# Fitting a nanobody to a strand edge and a helix

How does a binder grip a surface that mixes exposed backbone, greasy side chains and charges? This site on the target, the protein with UniProt accession O13800, poses that problem: a strand edge needs hydrogen-bond partners, a methionine and a valine invite nonpolar cover, and a neighboring helix carries acidic groups. All structures and outcomes here are computed, so read every binding effect as a prediction.

Target sequence: MNQVTQFSGNSANLMLYWILKSYYSRFDRIMWIDTLGTFNPAALPLPCLEKTMLVRSFDAQGLKDAVDELESNLKSSEDQAYALCIDSFSNPIGLLMAQGNISFAHAFMMTLGRKCRILTRKFRLAVYLSTSLVYIKQLHLSKPALGNSWPFCLDHSYILEDQQHNKCLVHCNQSRKDLLGCSQLFLLLKGSFTHEYLTIDFYNGTPVSVSSKLHVSPSLYHSSTLNSPS

Starting nanobody, our first lead: DVQLVESGGGLVQPGGSLRLSCAASGRTFSSYAVGWFRQAPGKEREFIGAISGRGGSDYYAVSEKGRFTISRDNSKNTLYLQMNSLRPEDTAVYYCAAKEYFTAVSYSDYDYWGQGTLVTVSS

Here is the predicted structure of the unmutated complex.
């Protein structure tokens, strides 16, 4: 909680659903900003949906307006905990960049990212973002979109690399807490969340299995005995 | 100022569909965030969804699991709520509301309200 976490890749939204499915009891209110039109309410339990506000944002200004609306409803009370999920953050920014004014789009992006980070410091707010990957031909690698300055808006960044047969690898790209090094992985197990290498198999776009090498370092925010914000 | 009148309520069977209308007079919807709320007997008023004044976003409470759709027709100055797969728990008075500035969520005060239209879902 109180952090900005990014998941990058074609399957990044599945991590957003997994986080909410596992941890919605920590939050009193949830906002989901859908910039792709792909939100699937069947992926979440009814108690989670009952505290979720869906926002469909059709351009970069709409994304900003939704974050401003969240800000106007945030309370400084220590009793209210909030989650913001943005699926995807990179799509509307990429469309803005494609209009030709790269400097304006970059400034817009950084201003909005800084606002999200400031809000997580002022309020009991967790922010989860999805972004696309870009392929770097010279390195034969994919890395998160949005360029070299964008990571300064993030506390954590994770890369989901699609594999054959609907599998997905999860890599730690960036972490600002006790979890150093960009090779650490999250374990997608019910009631726990550790930095470990994961292989996620998908069936019809839904995760059906997880395999990992276990390096148990349970986060205080993700233990099976995690206290709900209440 | 804007005046709002809801219509289209009535009795419907479970599993049925109903489309509510909210006609505005006095001013056009294009300068307002506009939305739908409902209030079941003995319960607090509940946000359903809204459309921003600038049209860049729309907002939904997702407990209906995509059964409800909000739209508007600016040429007719009318907001719509399409409700599908209705259940007995959807029985409530449905209200149209408008706010002059961008707002769409249940946390914000709306400035203008209709009188409501009753929807009853019963066999």

Numbering is sequential along each chain, and mutations are always in the binder.

## R54S, D58T and Y107W

Q: Binder R54 and D58 form salt bridges with target D65 and R56, respectively, and binder Y107 hydrogen-bonds to target R29. What do R54S, D58T and Y107W do to binding?

A: Predicted binding is about unchanged, so the lead stays. Both bridges vanish, but T58 keeps the backbone hydrogen bond to target R56, and W107 lies against target R29 and M53. New packing may offset the lost charge pairs.

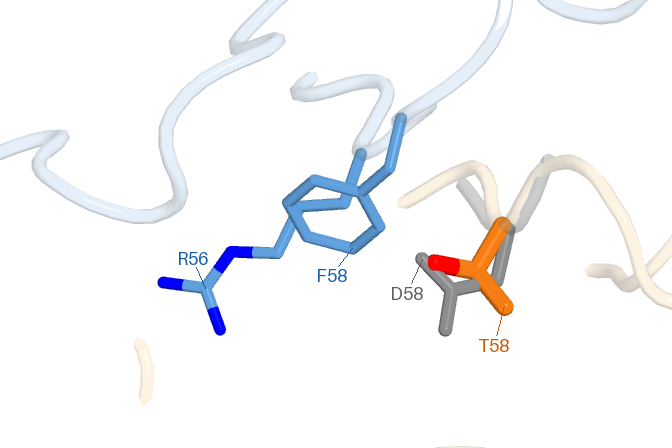
D58T beside target R56 and F58, with the old side chain gray, the new one orange and target residues blue. Only one of the repeated predictions is pictured each time, with dashes for its possible hydrogen bonds; the text follows the consensus of the predictions, so the two can differ.

## Y59R, F102Y and Y107E

Q: Binder Y59 rests on target M53, V55 and E69, binder F102 grazes the helix, and binder Y107 meets target R29. Would Y59R, F102Y and Y107E be an upgrade?

A: No, a large predicted downgrade, and we discard them. The binder cannot be placed reliably, so contacts offer no explanation. Replacing two packed rings with charges is plausibly costly.

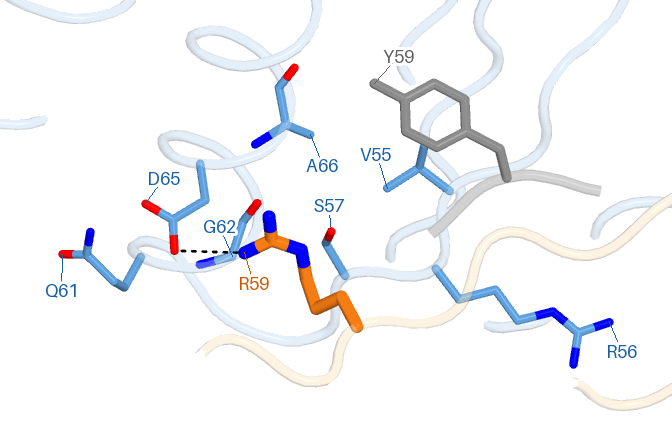
Y59R, with the old binder laid onto the new pose, near target V55, R56, D65 and A66.

## R54S, D58T and A104R

Q: Binder A104 brushes target E69, while binder R54 and D58 hold their salt bridges. True or false: R54S, D58T and A104R would favor binding.

A: False; modeled binding hardly moves, and the lead stands. R104 reaches target N73 and hydrogen-bonds through its backbone to target E69, perhaps balancing the lost bridges.

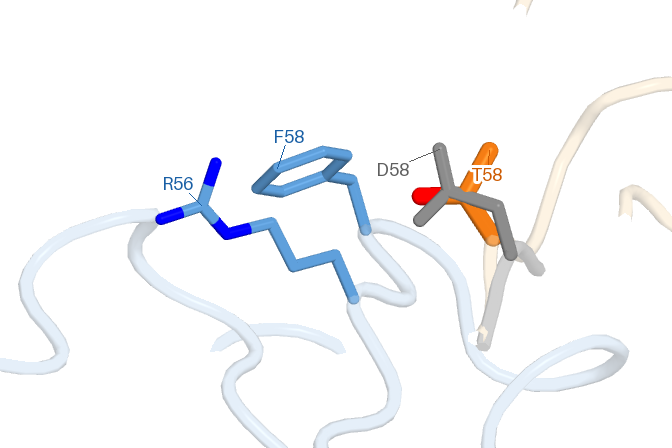
D58T with target R56 and F58.

## R54S, D58T and S106W

Q: Binder S106, in CDR3, has no lasting partner. What happens when S106W joins R54S and D58T at the two salt-bridging positions?

A: Predicted binding strengthens, and this variant becomes the current lead. W106 spreads across target R29, I30, M31, M53, N73 and Y82. Its broad ring probably buries surface that serine cannot reach, although the three mutations are only tested as a group here.

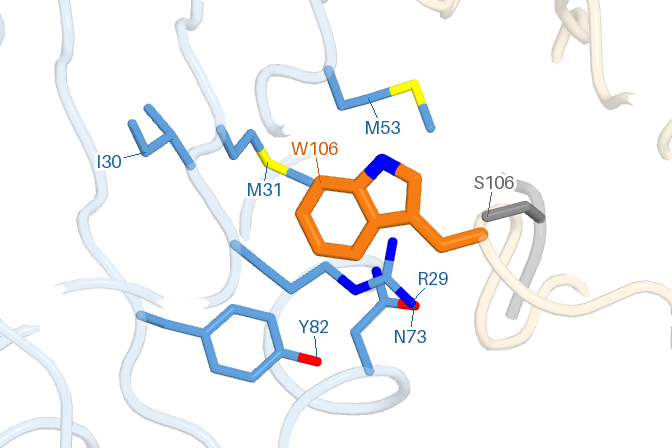
S106W among target R29, I30, M31, M53, N73 and Y82.

## V62I and W106S

Q: Binder framework residue V62 nestles among target F39, L49, T52 and L54, and binder W106 covers the patch around target M53. Suppose we swap in V62I and W106S: an upgrade?

A: No, more of a wash in the prediction, and neither is kept. S106 has no stable contact, and the binder shifts, bringing I62 to target S72. With a different pose, the tie says little about either residue's original role.

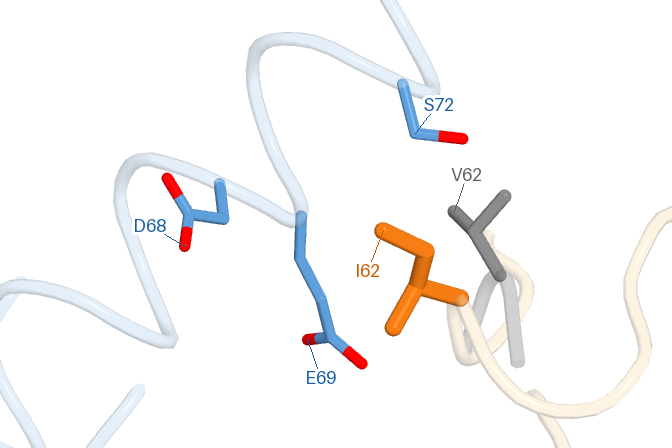
V62I, with the old binder laid onto the new pose, near target D68, E69 and S72.

## A61T and W106S

Q: Binder framework residue A61 skims target T52 and M53, beside the patch under binder W106. True or false: A61T with W106S would improve on the current lead.

A: False; computed binding is far weaker, and we drop the pair. No dependable pose emerges. A branched threonine might crowd the strand just as the tryptophan's packing disappears, but the effects cannot be separated.

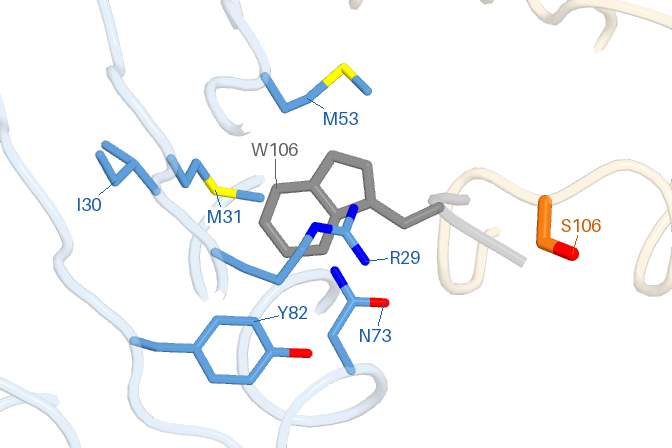
W106S with target R29, I30, M31, M53, N73 and Y82.

## S57T

Q: Binder S57, in CDR2, hydrogen-bonds to the target's own S57 and to the backbone of target G62. What consequence does S57T have?

A: Binding is predicted to weaken, so serine stays. Threonine still bonds to target S57 but loses target G62, and binder V105 and W106 give up some packing. Despite new framework contacts, the extra methyl group seems to disturb a close polar fit.

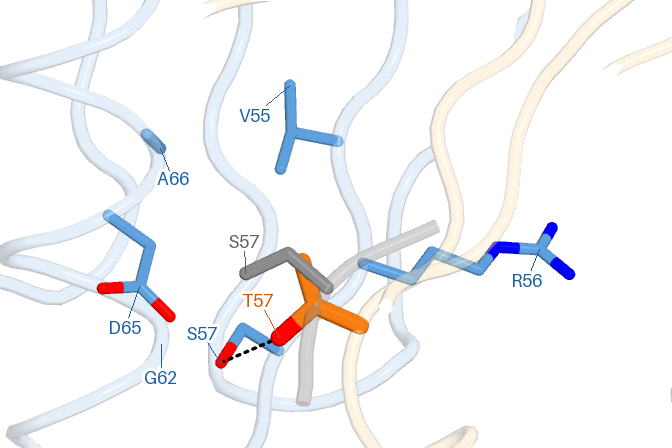
Binder S57T near target V55, R56, S57, G62, D65 and A66.

## S52K

Q: Binder S52, also in CDR2, makes no persistent contact with the target. Would S52K be an upgrade?

A: Yes, a predicted upgrade, and it enters the current lead. K52 forms a salt bridge with target E69. Lysine likely supplies both the reach and the positive charge that this helix glutamate invites.

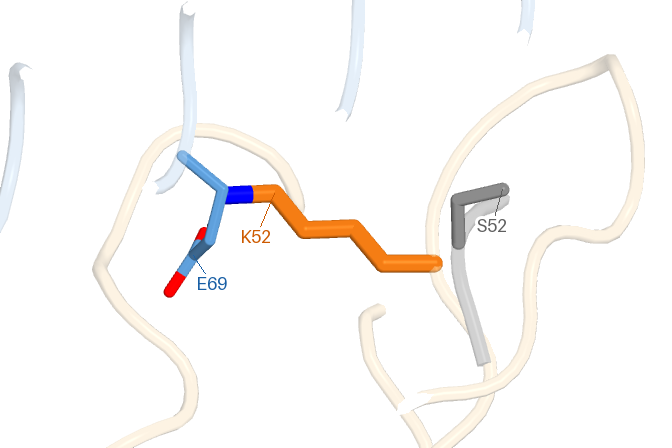
S52K beside target E69.

## K52S, T103R and W106S

Q: Binder K52 pairs with target E69, which binder T103 only brushes, and binder W106 leans on target R29, M53 and N73. True or false: K52S, T103R and W106S would favor binding.

A: False; they strongly disfavor modeled binding and are rejected. The salt bridge and ring packing disappear, R103 only grazes the helix, and S106 makes a backbone hydrogen bond to target E69. That is probably poor compensation.

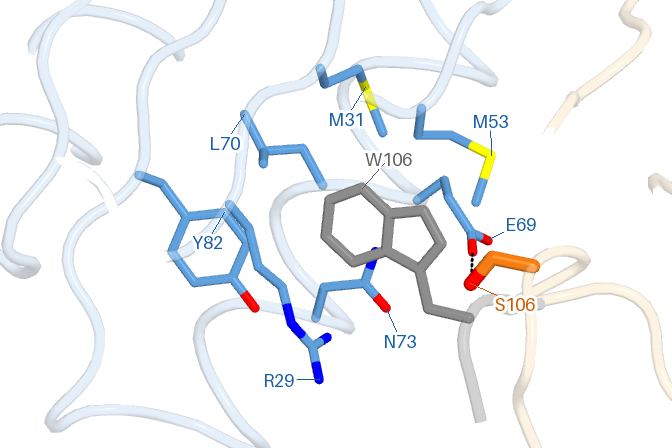
W106S with target R29, M31, M53, E69, L70, N73 and Y82.

## T103R

Q: In the current lead, binder T103 still has only a glancing contact with target E69. What does T103R do alone?

A: Predicted binding becomes slightly stronger, and we carry it forward. R103 also hardly meets target E69, so direct contacts do not explain the gain. Longer-range attraction or a resettled CDR3 may help: binder F102 gains a backbone hydrogen bond to target S72, and binder V105 reaches target M53. The previous variant's loss therefore points to K52S and W106S together.

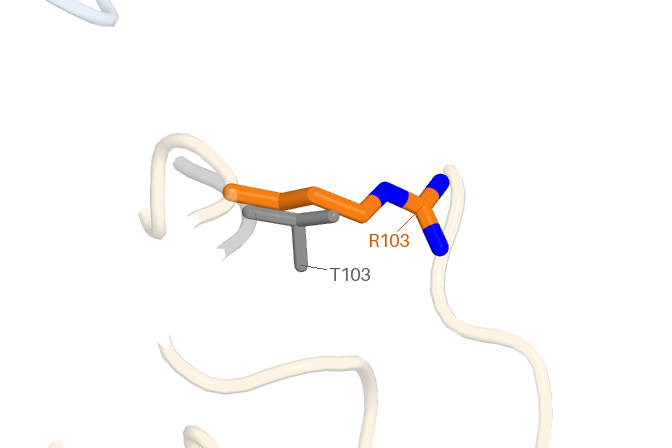
T103R, with no target residue close enough to draw.

## T58E, Y59F and F102T

Q: Binder T58 and F102 bond through their backbones to target R56 and S72, respectively, and binder Y59 covers target M53, V55, A66 and E69. Would T58E, Y59F and F102T be a step up?

A: No, a predicted step down, and the lead holds. Those contacts all survive, and E58 adds a salt bridge to target R56. The cause is unclear, though binder A104 loses its packing against the helix. An added charge pair guarantees nothing.

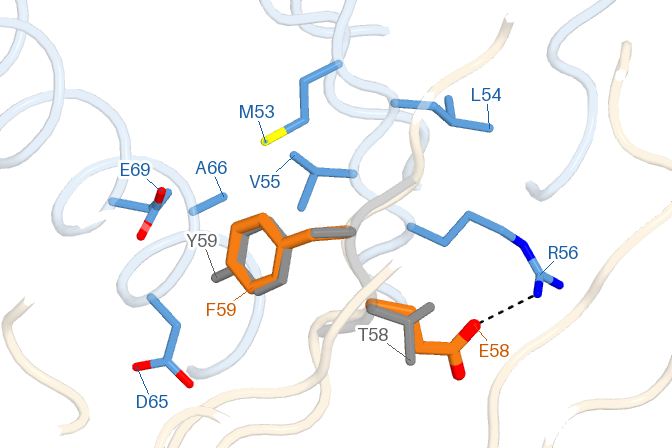
Y59F and T58E near target M53, V55, R56, A66 and E69.

## F102T, A104L and V105M

Q: Binder F102 bonds to target S72, binder A104 sits against target S72 and N73, and binder V105 touches target M53 and E69. True or false: F102T, A104L and V105M would help.

A: False; expected binding weakens, and none is retained. T102 loses its bond, L104 keeps only target S72, and M105 holds target E69 but leaves target M53. Larger side chains at 104 and 105 may fit poorly, though F102T could also contribute.

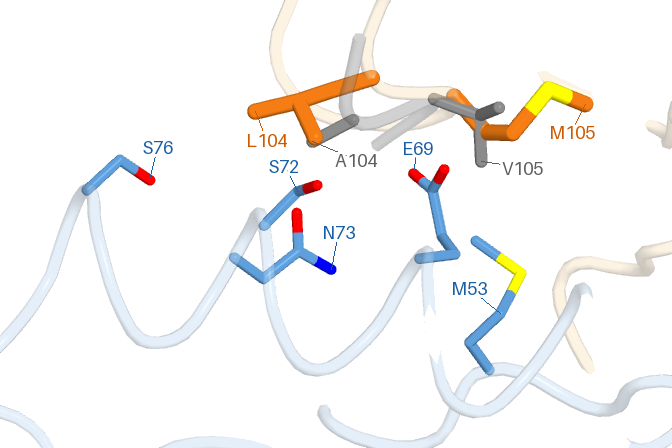
A104L and V105M with target M53, E69, S72, N73 and S76.

## G56N

Q: Binder G56 lies just within reach of target R56. How does G56N affect binding?

A: Hardly at all in the prediction, so glycine remains. N56 hydrogen-bonds to target D59 and, through its backbone, to target D65, while binder F102 loses its bond to target S72. The new bonds may merely repay the cost of shedding water.

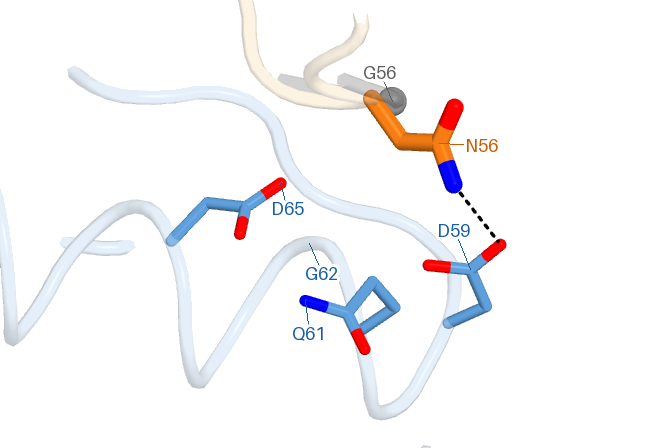
G56N near target D59, Q61, G62 and D65.

## K52S, R103K and W106M

Q: Binder K52 bridges to target E69, binder R103 grazes it, and binder W106 lies across target R29, K51, T52 and M53. Suppose we introduce K52S, R103K and W106M: an upgrade?

A: No, a computed wash, and the lead is unchanged. S52 and K103 lack steady partners, but M106 presses against target M53 and E69 and makes backbone hydrogen bonds to target E69 and N73. Flexible, nonpolar methionine may help make up for the missing bridge.

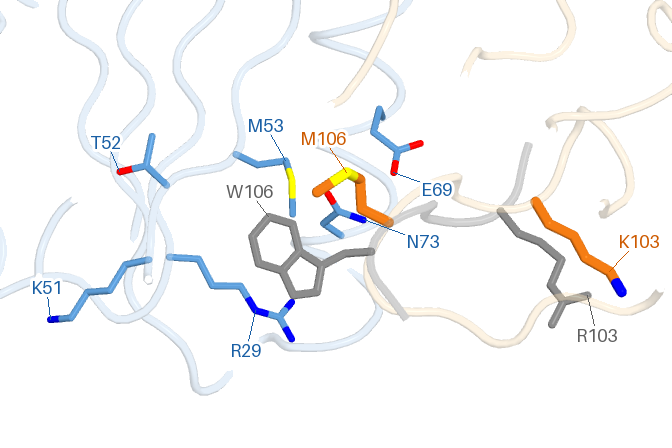
W106M and R103K with target R29, K51, T52, M53, E69 and N73.

## What this target asks of a binder

The best design carries S52K, R54S, D58T, T103R and S106W. Its predicted binding is far better than the starting nanobody's, with moderate confidence in the modeled interface.

Final sequence: DVQLVESGGGLVQPGGSLRLSCAASGRTFSSYAVGWFRQAPGKEREFIGAIKGSGGSTYYAVSEKGRFTISRDNSKNTLYLQMNSLRPEDTAVYYCAAKEYFRAVWYSDYDYWGQGTLVTVSS

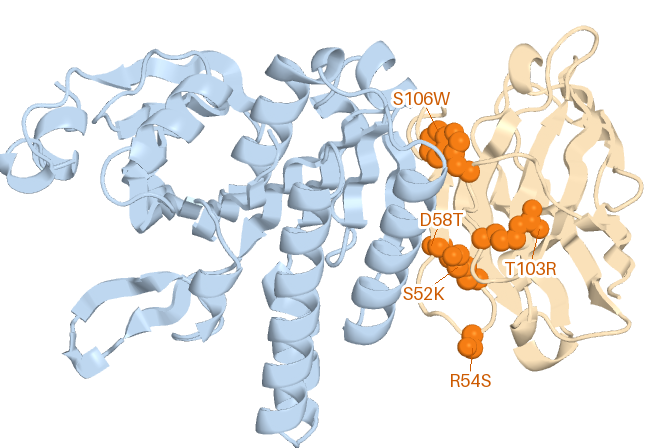
The whole final complex, with the target pale blue, the binder pale orange and side chains that differ from the start as orange spheres.

Along the strand edge, the predictions favor backbone pairing of binder T58 and Y60 with target R56 and L54, with a small serine at binder position 57. Binder Y59 provides aromatic cover for target M53 and V55, and binder V62 adds nonpolar contact with target L49 and L54.

At the helix, they favor lysine at binder position 52 opposite target E69 and, slightly, arginine at 103. The best design also keeps compact A104 and V105 beside a large nonpolar residue at 106, where tryptophan covers target M53 and methionine is tolerated in one combination.

They disfavor threonine at binder position 57, and the combinations that put charges at 59 and 107, enlarge 104 and 105 alongside F102T, join T58E and Y59F with F102T, or pair W106S with A61T or K52S. Extra hydrogen bonds and salt bridges appear to help only when the surrounding fit survives.